Redesigning a minibinder against peptide deformylase

The target was peptide deformylase from a Patescibacteria bacterium, the enzyme that removes the formyl group from the first methionine of new bacterial proteins. The binder covered a groove and the surface beside it. The groove was lined by target strand K46 to L50, loop residues A98 and L100, and helix residues F36, I37, Q137, V138, H141 and E142. Next to it lay an apolar patch around F64, A66, F134 and M135, then a more charged stretch with K116, R118, R130 and R132.

All binding outcomes in this document are computational predictions, as are the structures, and nothing was measured in a laboratory.

Target sequence: MRQLIKLPNDLLRQKSKPVGVIDSAVKELAEEMIEFILQRQDVKIKPVGLSAIQLGEPVRMFAFVANPEAGRGVSIDTNIIINPELVYMKGTRRVTEACLSVPGKTFELKRAKIVKVRGLTLDGQLRSFRGRDFMAQVFQHEYDHLEGILVDQRSKEI

The starting binder had 64 residues. Its first residues, M1 to F4, ran along the groove as a strand, its first helix crossed the apolar patch, and its second helix reached R132.

Starting binder sequence: MFVFKSERAYRLYMAEMMFLFSNGFADGDDGDDDDFSDEFWEDYDEYMERKFGPDWSSISPAAQ

Predicted structure:
Amino acid sequence: MRQLIKLPNDLLRQKSKPVGVIDSAVKELAEEMIEFILQRQDVKIKPVGLSAIQLGEPVRMFAFVANPEAGRGVSIDTNIIINPELVYMKGTRRVTEACLSVPGKTFELKRAKIVKVRGLTLDGQLRSFRGRDFMAQVFQHEYDHLEGILVDQRSKEI
Amino acid sequence: MFVFKSERAYRLYMAEMMFLFSNGFADGDDGDDDDFSDEFWEDYDEYMERKFGPDWSSISPAAQ
């Protein structure tokens, strides 16, 4: 299992590159990303999102845990977005955020309240994911990682 | 790697995911902009209020 890349490692501030081909290496990375999130569940912290660059792979993919309790309707294809685009953003919501790549700190910032993310799933199909409130917050946070933007660049520590 | 430090915020996130995925929110894309009705978001608000009470949306940054 890889270790999470954390500040002050400047890799986190690099812009990730598009995935050209969804090959076995991309699929293996996707599986690793999901397992990474699920293995770090804790009574004090609940990780739900991860971008590939946080594992040292500067490619435009992020993972999110869609529905860990339901056990249905959620597959690895719905938990991975490849080459995502933020195609719609509406509203503003004041939030707090924490990121394991910026350890020991919590930030206050503004996020769009509603977002639509469009990207490829692992089967190569183009799909859209809409989020509101916390889901929108997670999508924007993970998208920022792909741009080399960390939460400390969007607000001040509280 | 996004993390929730609050159990309440995590449970709200989980409920949002269940509502949105149960209503087909993540399926299909015809390329159009998001035009979900006010009624759809009112249904979401009612769902969250039933599950968490009338103050469900007023989580302060310090409470997360």

Each mutant is compared with the parent, meaning the best design up to that point.

1. The first mutant, M1F+F2L, was expected to reduce affinity, so the starting design remained the parent. In the parent, M1 filled a pocket formed by target residues L4, F36, I37, R40, P47, L50 and L100, while F2 lay against V48, E97, Q137, V138 and H141. The backbones of both residues also hydrogen-bonded to the target. The mutant could not be placed reliably, so its new contacts are unknown. The stiff, bulky ring of phenylalanine may have suited the M1 pocket poorly.

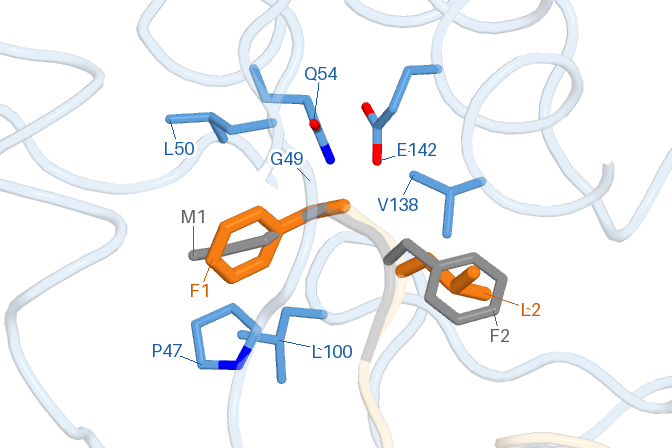
Close-up of M1F+F2L with target residues P47, L50, L100 and E142; the old side chains are gray, the new ones orange and the target's residues blue. Each close-up shows one of several predicted models, with close polar atoms joined by dashes; only those that persist from model to model count as bonds in the text.

2. E16T+W41D changed one residue in each binder helix, and computed binding went down; the parent stayed. The E16 side chain had hydrogen-bonded to the target backbone at F134 and M135, and W41 had covered I114 and R132. No trustworthy pose came out for the mutant. Aspartate could pair with R132 by charge, but it lacks tryptophan's broad aromatic surface, which may have mattered more.

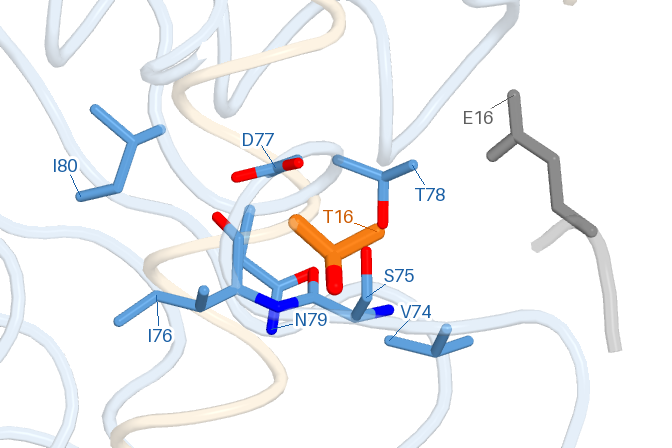
Close-up of E16T, with the mutant laid onto the earlier design's pose, showing target residues V74 to I80.

3. F21L+W41Y kept both positions hydrophobic or aromatic, yet it too was predicted to bind less well than the parent, which was retained. F21, on the first helix, had touched A66 of the target; W41 had rested on I114 and R132. The model was again too uncertain to show what replaced these contacts. Tyrosine's smaller ring may have covered less of the target, though the pair does not show which substitution did the harm.

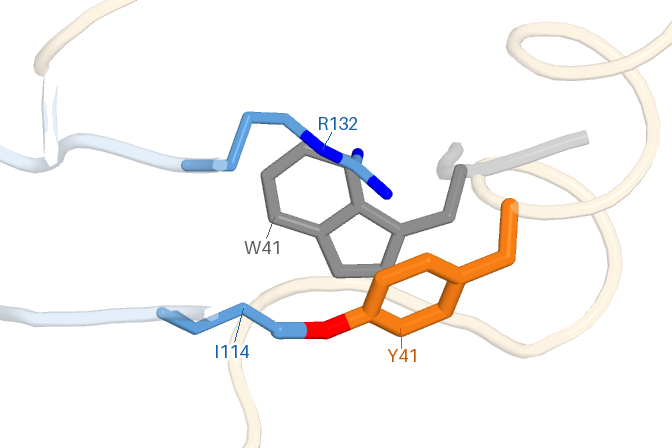
Close-up of W41Y with target residues I114 and R132.

4. Y10E+L20W altered two positions on the first helix. Computed binding fell, and the design was not carried forward. Y10 had lain over K46 and V48, while L20 had made only slight contact with R130 to R132 and M135. The mutant's placement was unreliable. Glutamate could have attracted K46, but it gave up the aromatic surface that had covered V48, a plausible cost.

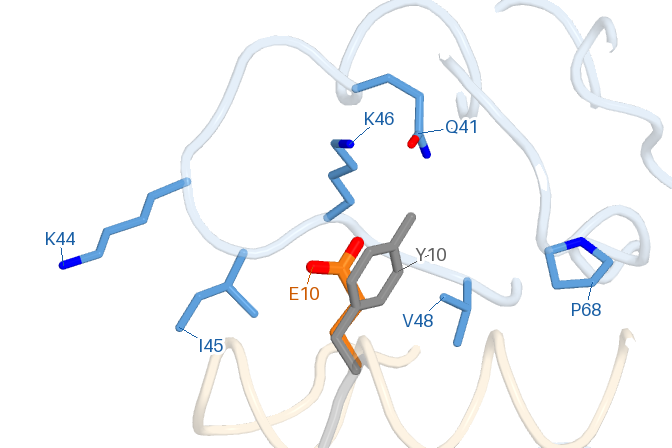
Close-up of Y10E with target residues K44, K46, V48 and P68.

5. E16Q+A63K was expected to enhance affinity and became the new parent. The Q16 side chain kept a hydrogen bond to the backbone of F134 and also rested against that residue, though the bond to M135 was gone. K63, in the binder's C-terminal loop, only grazed T96 and I158, where A63 had made no lasting contact. Elsewhere, D27 formed a salt bridge with R127 and W56 met D133. Glutamine may have suited this spot because it can hydrogen-bond without carrying a charge.

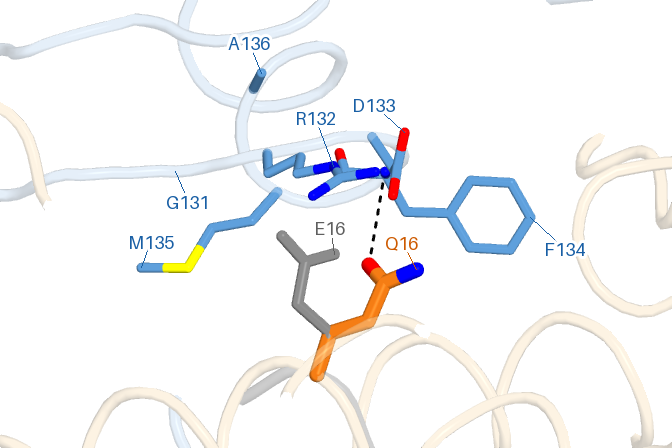
Close-up of E16Q with target residues R132, D133, F134 and M135.

6. F2T+F4L fell on the strand in the groove, and predicted affinity dropped sharply; the parent was unchanged. F2 had lain against V48, Q137, V138 and H141, and F4 against V48 and F134, with both backbones bonded to the target strand. No dependable pose was obtained. Threonine is smaller and more polar than phenylalanine, so it probably filled the apolar part of the groove less well.

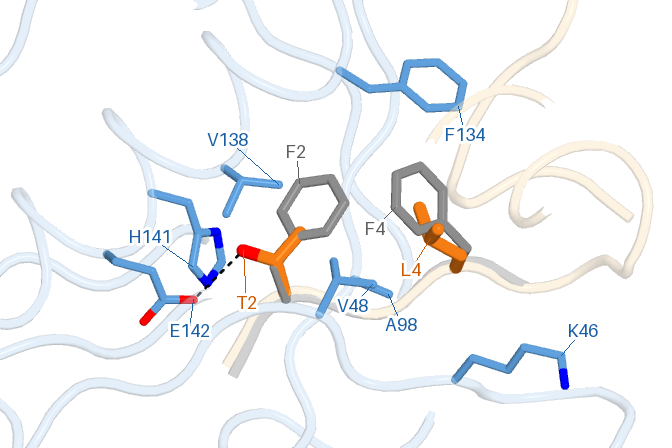
Close-up of F2T+F4L with target residues K46, V48, F134, V138 and H141.

7. F4H+F25I paired the same strand with the loop after the first helix. Computed binding again went down by a large margin, and the parent was kept. F4 had covered V48 and F134, while F25 had touched F129 and M135. The mutant's contacts could not be modelled with confidence. Histidine is more polar than phenylalanine, which may have been a poor match for V48 and F134, but the share due to F25I is unknown.

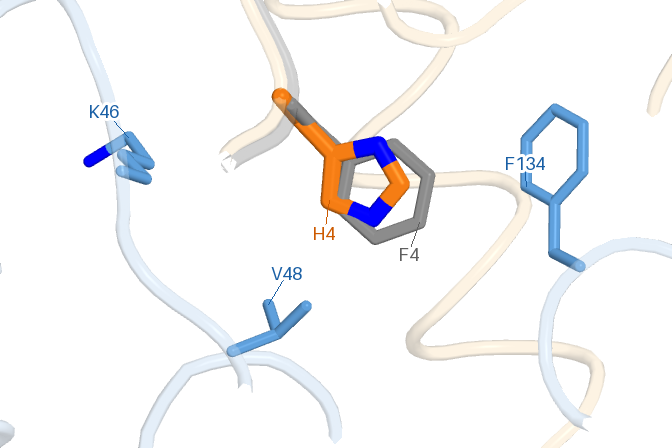
Close-up of F4H with target residues K46, V48 and F134.

8. F25A+G28S was predicted to bind better than the parent and replaced it. A25 no longer reached F129 or M135, but its backbone hydrogen-bonded with that of R130. S28 sat against Q125, where G28 had scarcely met S128. F21 gained contacts with F64, F129 and M135, while D27 lost its salt bridge with R127 and F36 lost R130. The small alanine may have left room for F21 to settle on the apolar patch.

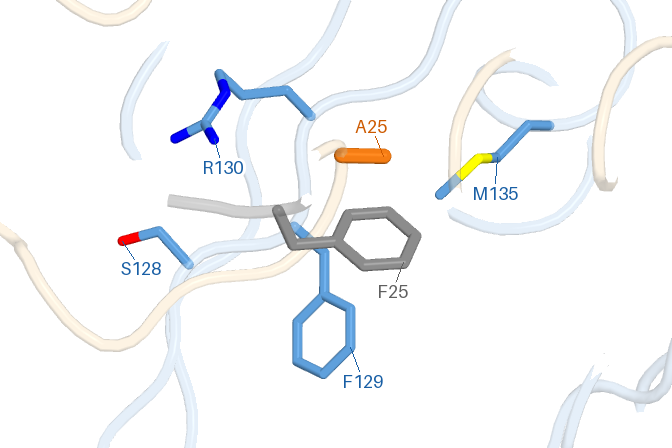
Close-up of F25A with target residues S128, F129, R130 and M135.

9. S6Y+P61H placed larger side chains in two loops, and modelled affinity fell far below the parent's, so the design was dropped. Y6 found no lasting partner, where S6 had only brushed K44. H61 gave up the P61 contact with F134 for a faint one with R94. D35 also lost its hydrogen bond to Y88 and its salt bridge with K90, and the G24 backbone lost its bond to R130. Losing those polar links may have contributed.

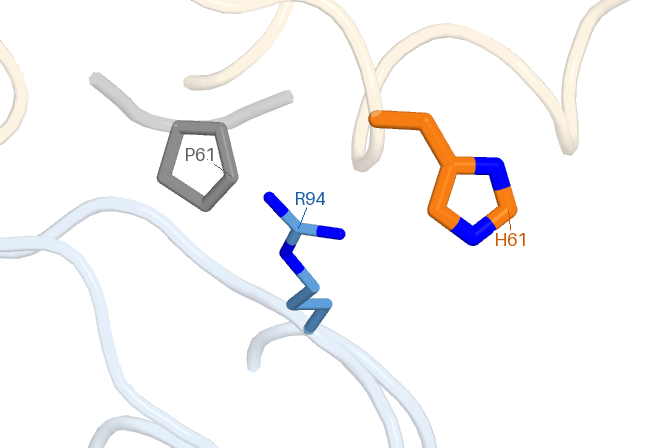
Close-up of P61H, with the old binder laid onto the new pose, showing target residue R94.

10. R11Q+A25S was expected to reduce affinity, and the parent stayed in place. R11, on the first helix, had formed a salt bridge with E69; Q11 made no steady contact. S25 kept the backbone pairing with R130 and added a side-chain hydrogen bond to that residue's backbone, while D29 gained a salt bridge with R118. These gains did not lift the prediction. The loss of R11's positive charge opposite E69 is a possible reason.

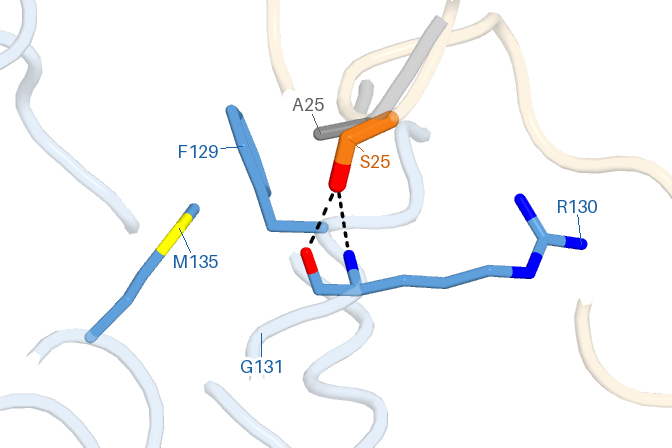
Close-up of A25S with target residues F129, R130, G131 and M135.

11. M18E+D34P left computed binding about level with the parent, which was kept. Position 18, on the first helix, met nothing on the target before or after. D34, in the loop between the helices, had touched Y88 and formed a salt bridge with K116; P34 made only faint contact with K116 and R130. The hydrogen bond from D35 to Y88 also went, while F36 regained R130. Proline cannot replace aspartate's charge, yet the prediction barely registered the loss.

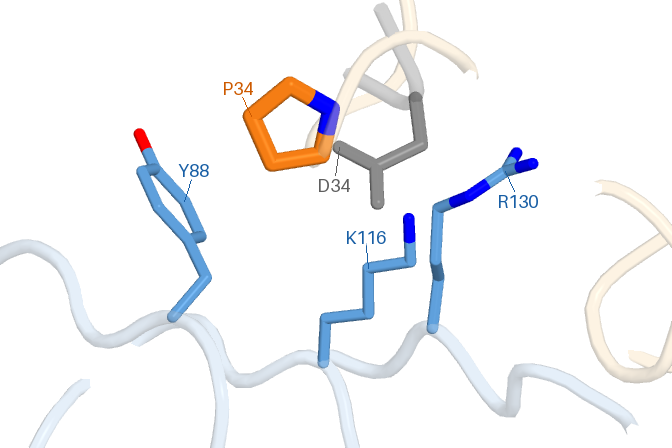
Close-up of D34P with target residues Y88, K116 and R130.

12. M17V+A26I raised computed binding and was taken forward as the parent. V17 still touched A66 and M135 but no longer F64. I26, on the short strand after the first helix, spread from F129 alone to T78, R127 and F129. D29 also gained a salt bridge with R118, while F21 lost F129. The larger apolar side chain at 26 probably buried more surface, although the pair was never split.

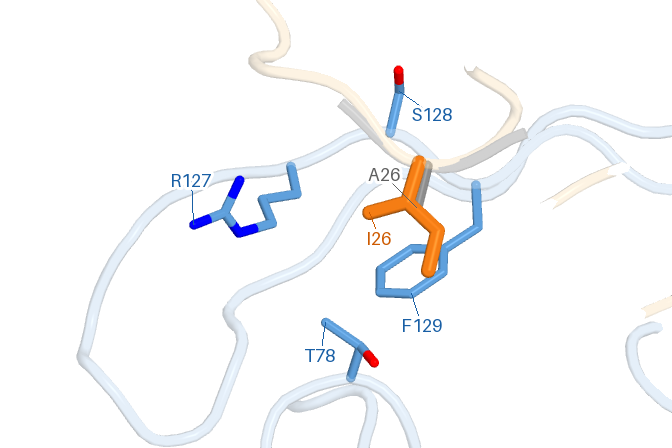
Close-up of A26I with target residues T78, R127, S128 and F129.

13. M1Q+S60G was predicted to bind far less well than the parent, and it was discarded. Q1 stayed in the pocket with L4, F36, P47, L50 and L100 but lost I37, R40 and the backbone bond to H145. G60 lost the hydrogen bond that S60 had made to T96. Nearby, the F4 backbone no longer paired with K46. The polar amide of glutamine probably fitted this largely apolar pocket less well than methionine.

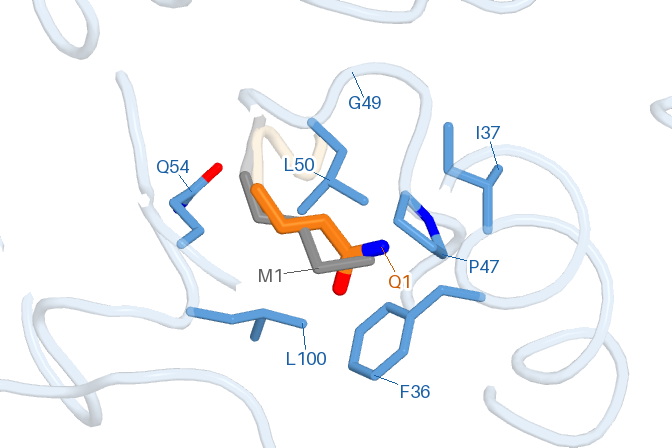
Close-up of M1Q with target residues F36, I37, P47, L50 and L100.

14. F4I+D34S came out roughly even with the parent, which therefore stayed. I4 kept its backbone pairing with K46 and its contact with V48, but not the one with F134. S34 lost Y88 and the salt bridge with K116; its backbone bonded to R130 instead, and D32 picked up a backbone bond to K116. Isoleucine is still apolar, which may be why the change was tolerated.

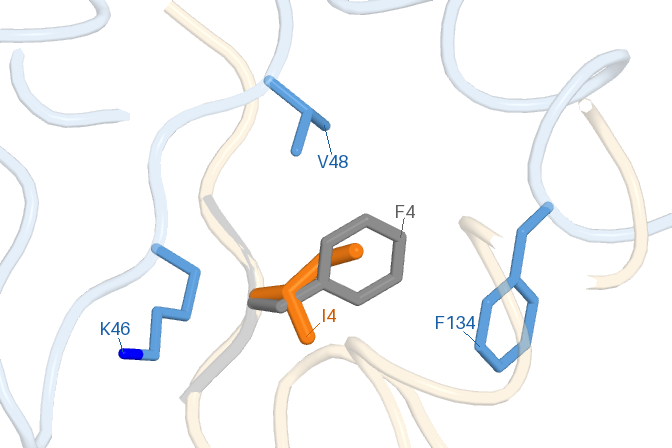
Close-up of F4I with target residues K46, V48 and F134.

15. F21I was tested alone. It was expected to enhance affinity and became the parent. F21 had touched F64 and M135, whereas I21 made no steady contact with the target. L20 gained G131 and D29 gained a hydrogen bond to S128, but I26 lost T78 and D34 lost its salt bridge with K116. These contacts do not explain the improvement.

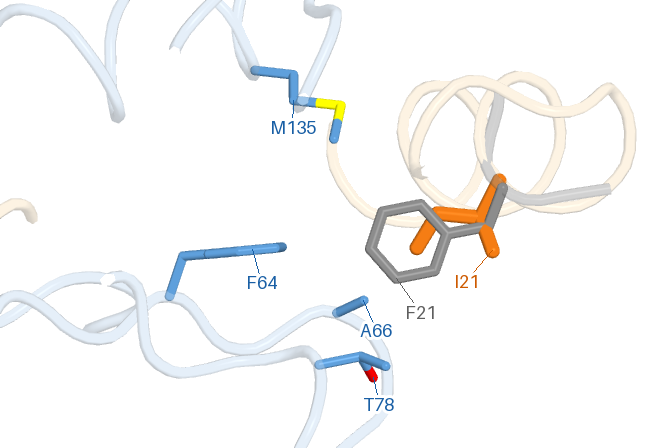
Close-up of F21I with target residues F64, A66, T78 and M135.

16. Q16M+D35N lowered computed binding, and the parent held. M16 touched D133 and F134 but lost the side-chain hydrogen bond to the F134 backbone. D35 had bonded to Y88 and formed a salt bridge with K90; N35 only skimmed K116 and R130. Asparagine carries no charge to pair with K90, a probable part of the loss.

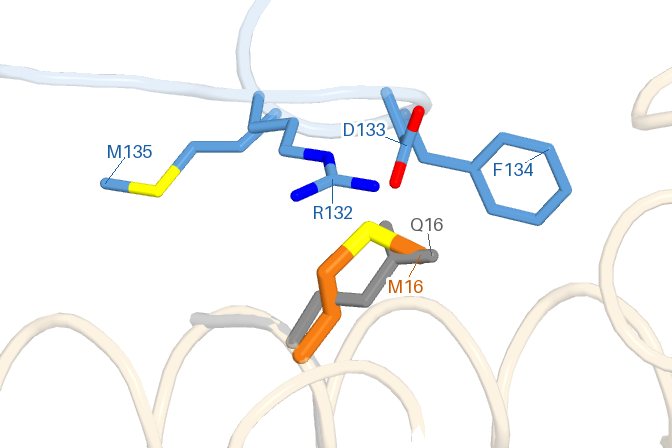
Close-up of Q16M with target residues R132, D133, F134 and M135.

The best design was therefore the F21I mutant, which also carried E16Q, A63K, F25A, G28S, M17V and A26I. Its predicted binding was far better than the starting design's.

Final binder sequence: MFVFKSERAYRLYMAQVMFLISNGAIDSDDGDDDDFSDEFWEDYDEYMERKFGPDWSSISPAKQ

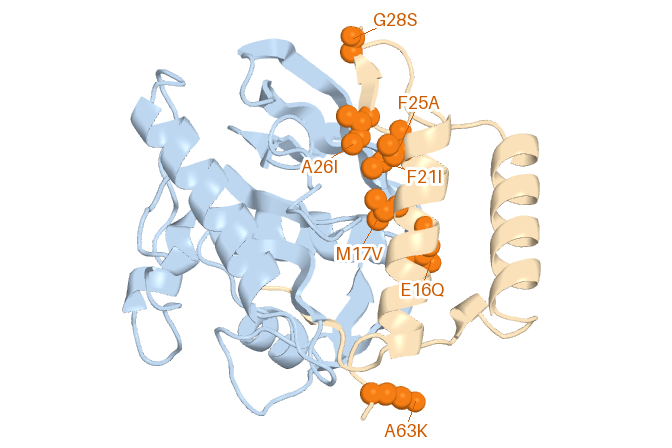
The whole final complex, with the target in pale blue, the binder in pale orange and the side chains that differ from the start shown as orange spheres.

What this target wants from a binder

The predictions favor keeping M1 to F4 as a strand in the groove. Methionine did best at position 1: phenylalanine and glutamine both came out worse, each alongside another substitution. Position 2 seems to want phenylalanine, since leucine and threonine were both in losing pairs. Position 4 should stay apolar; isoleucine was tolerated, histidine was in a poor pair, and leucine was tested only beside F2T.

On the first helix, the predictions favor an aromatic residue at 10 and glutamine at 16, where threonine and methionine were both in weaker pairs. Isoleucine at 21 has the clearest support, because it was tested alone, though its benefit remains unexplained. At 25 a small residue appears best, and alanine was in a better pair than serine. Isoleucine at 26 offers apolar cover for F129.

Toward the charged side, tryptophan at 41 is worth keeping over I114 and R132, as is aspartate at 35 facing Y88 and K90. Position 34 looks more forgiving, even though its aspartate could pair with K116. The main things to avoid are polar side chains in the M1 pocket, loss of aromatic surface at 2, 10 or 41, and loss of the charges on R11 and D35. Most of these substitutions were tested in pairs, so each lesson except the one at 21 is a lead to test separately.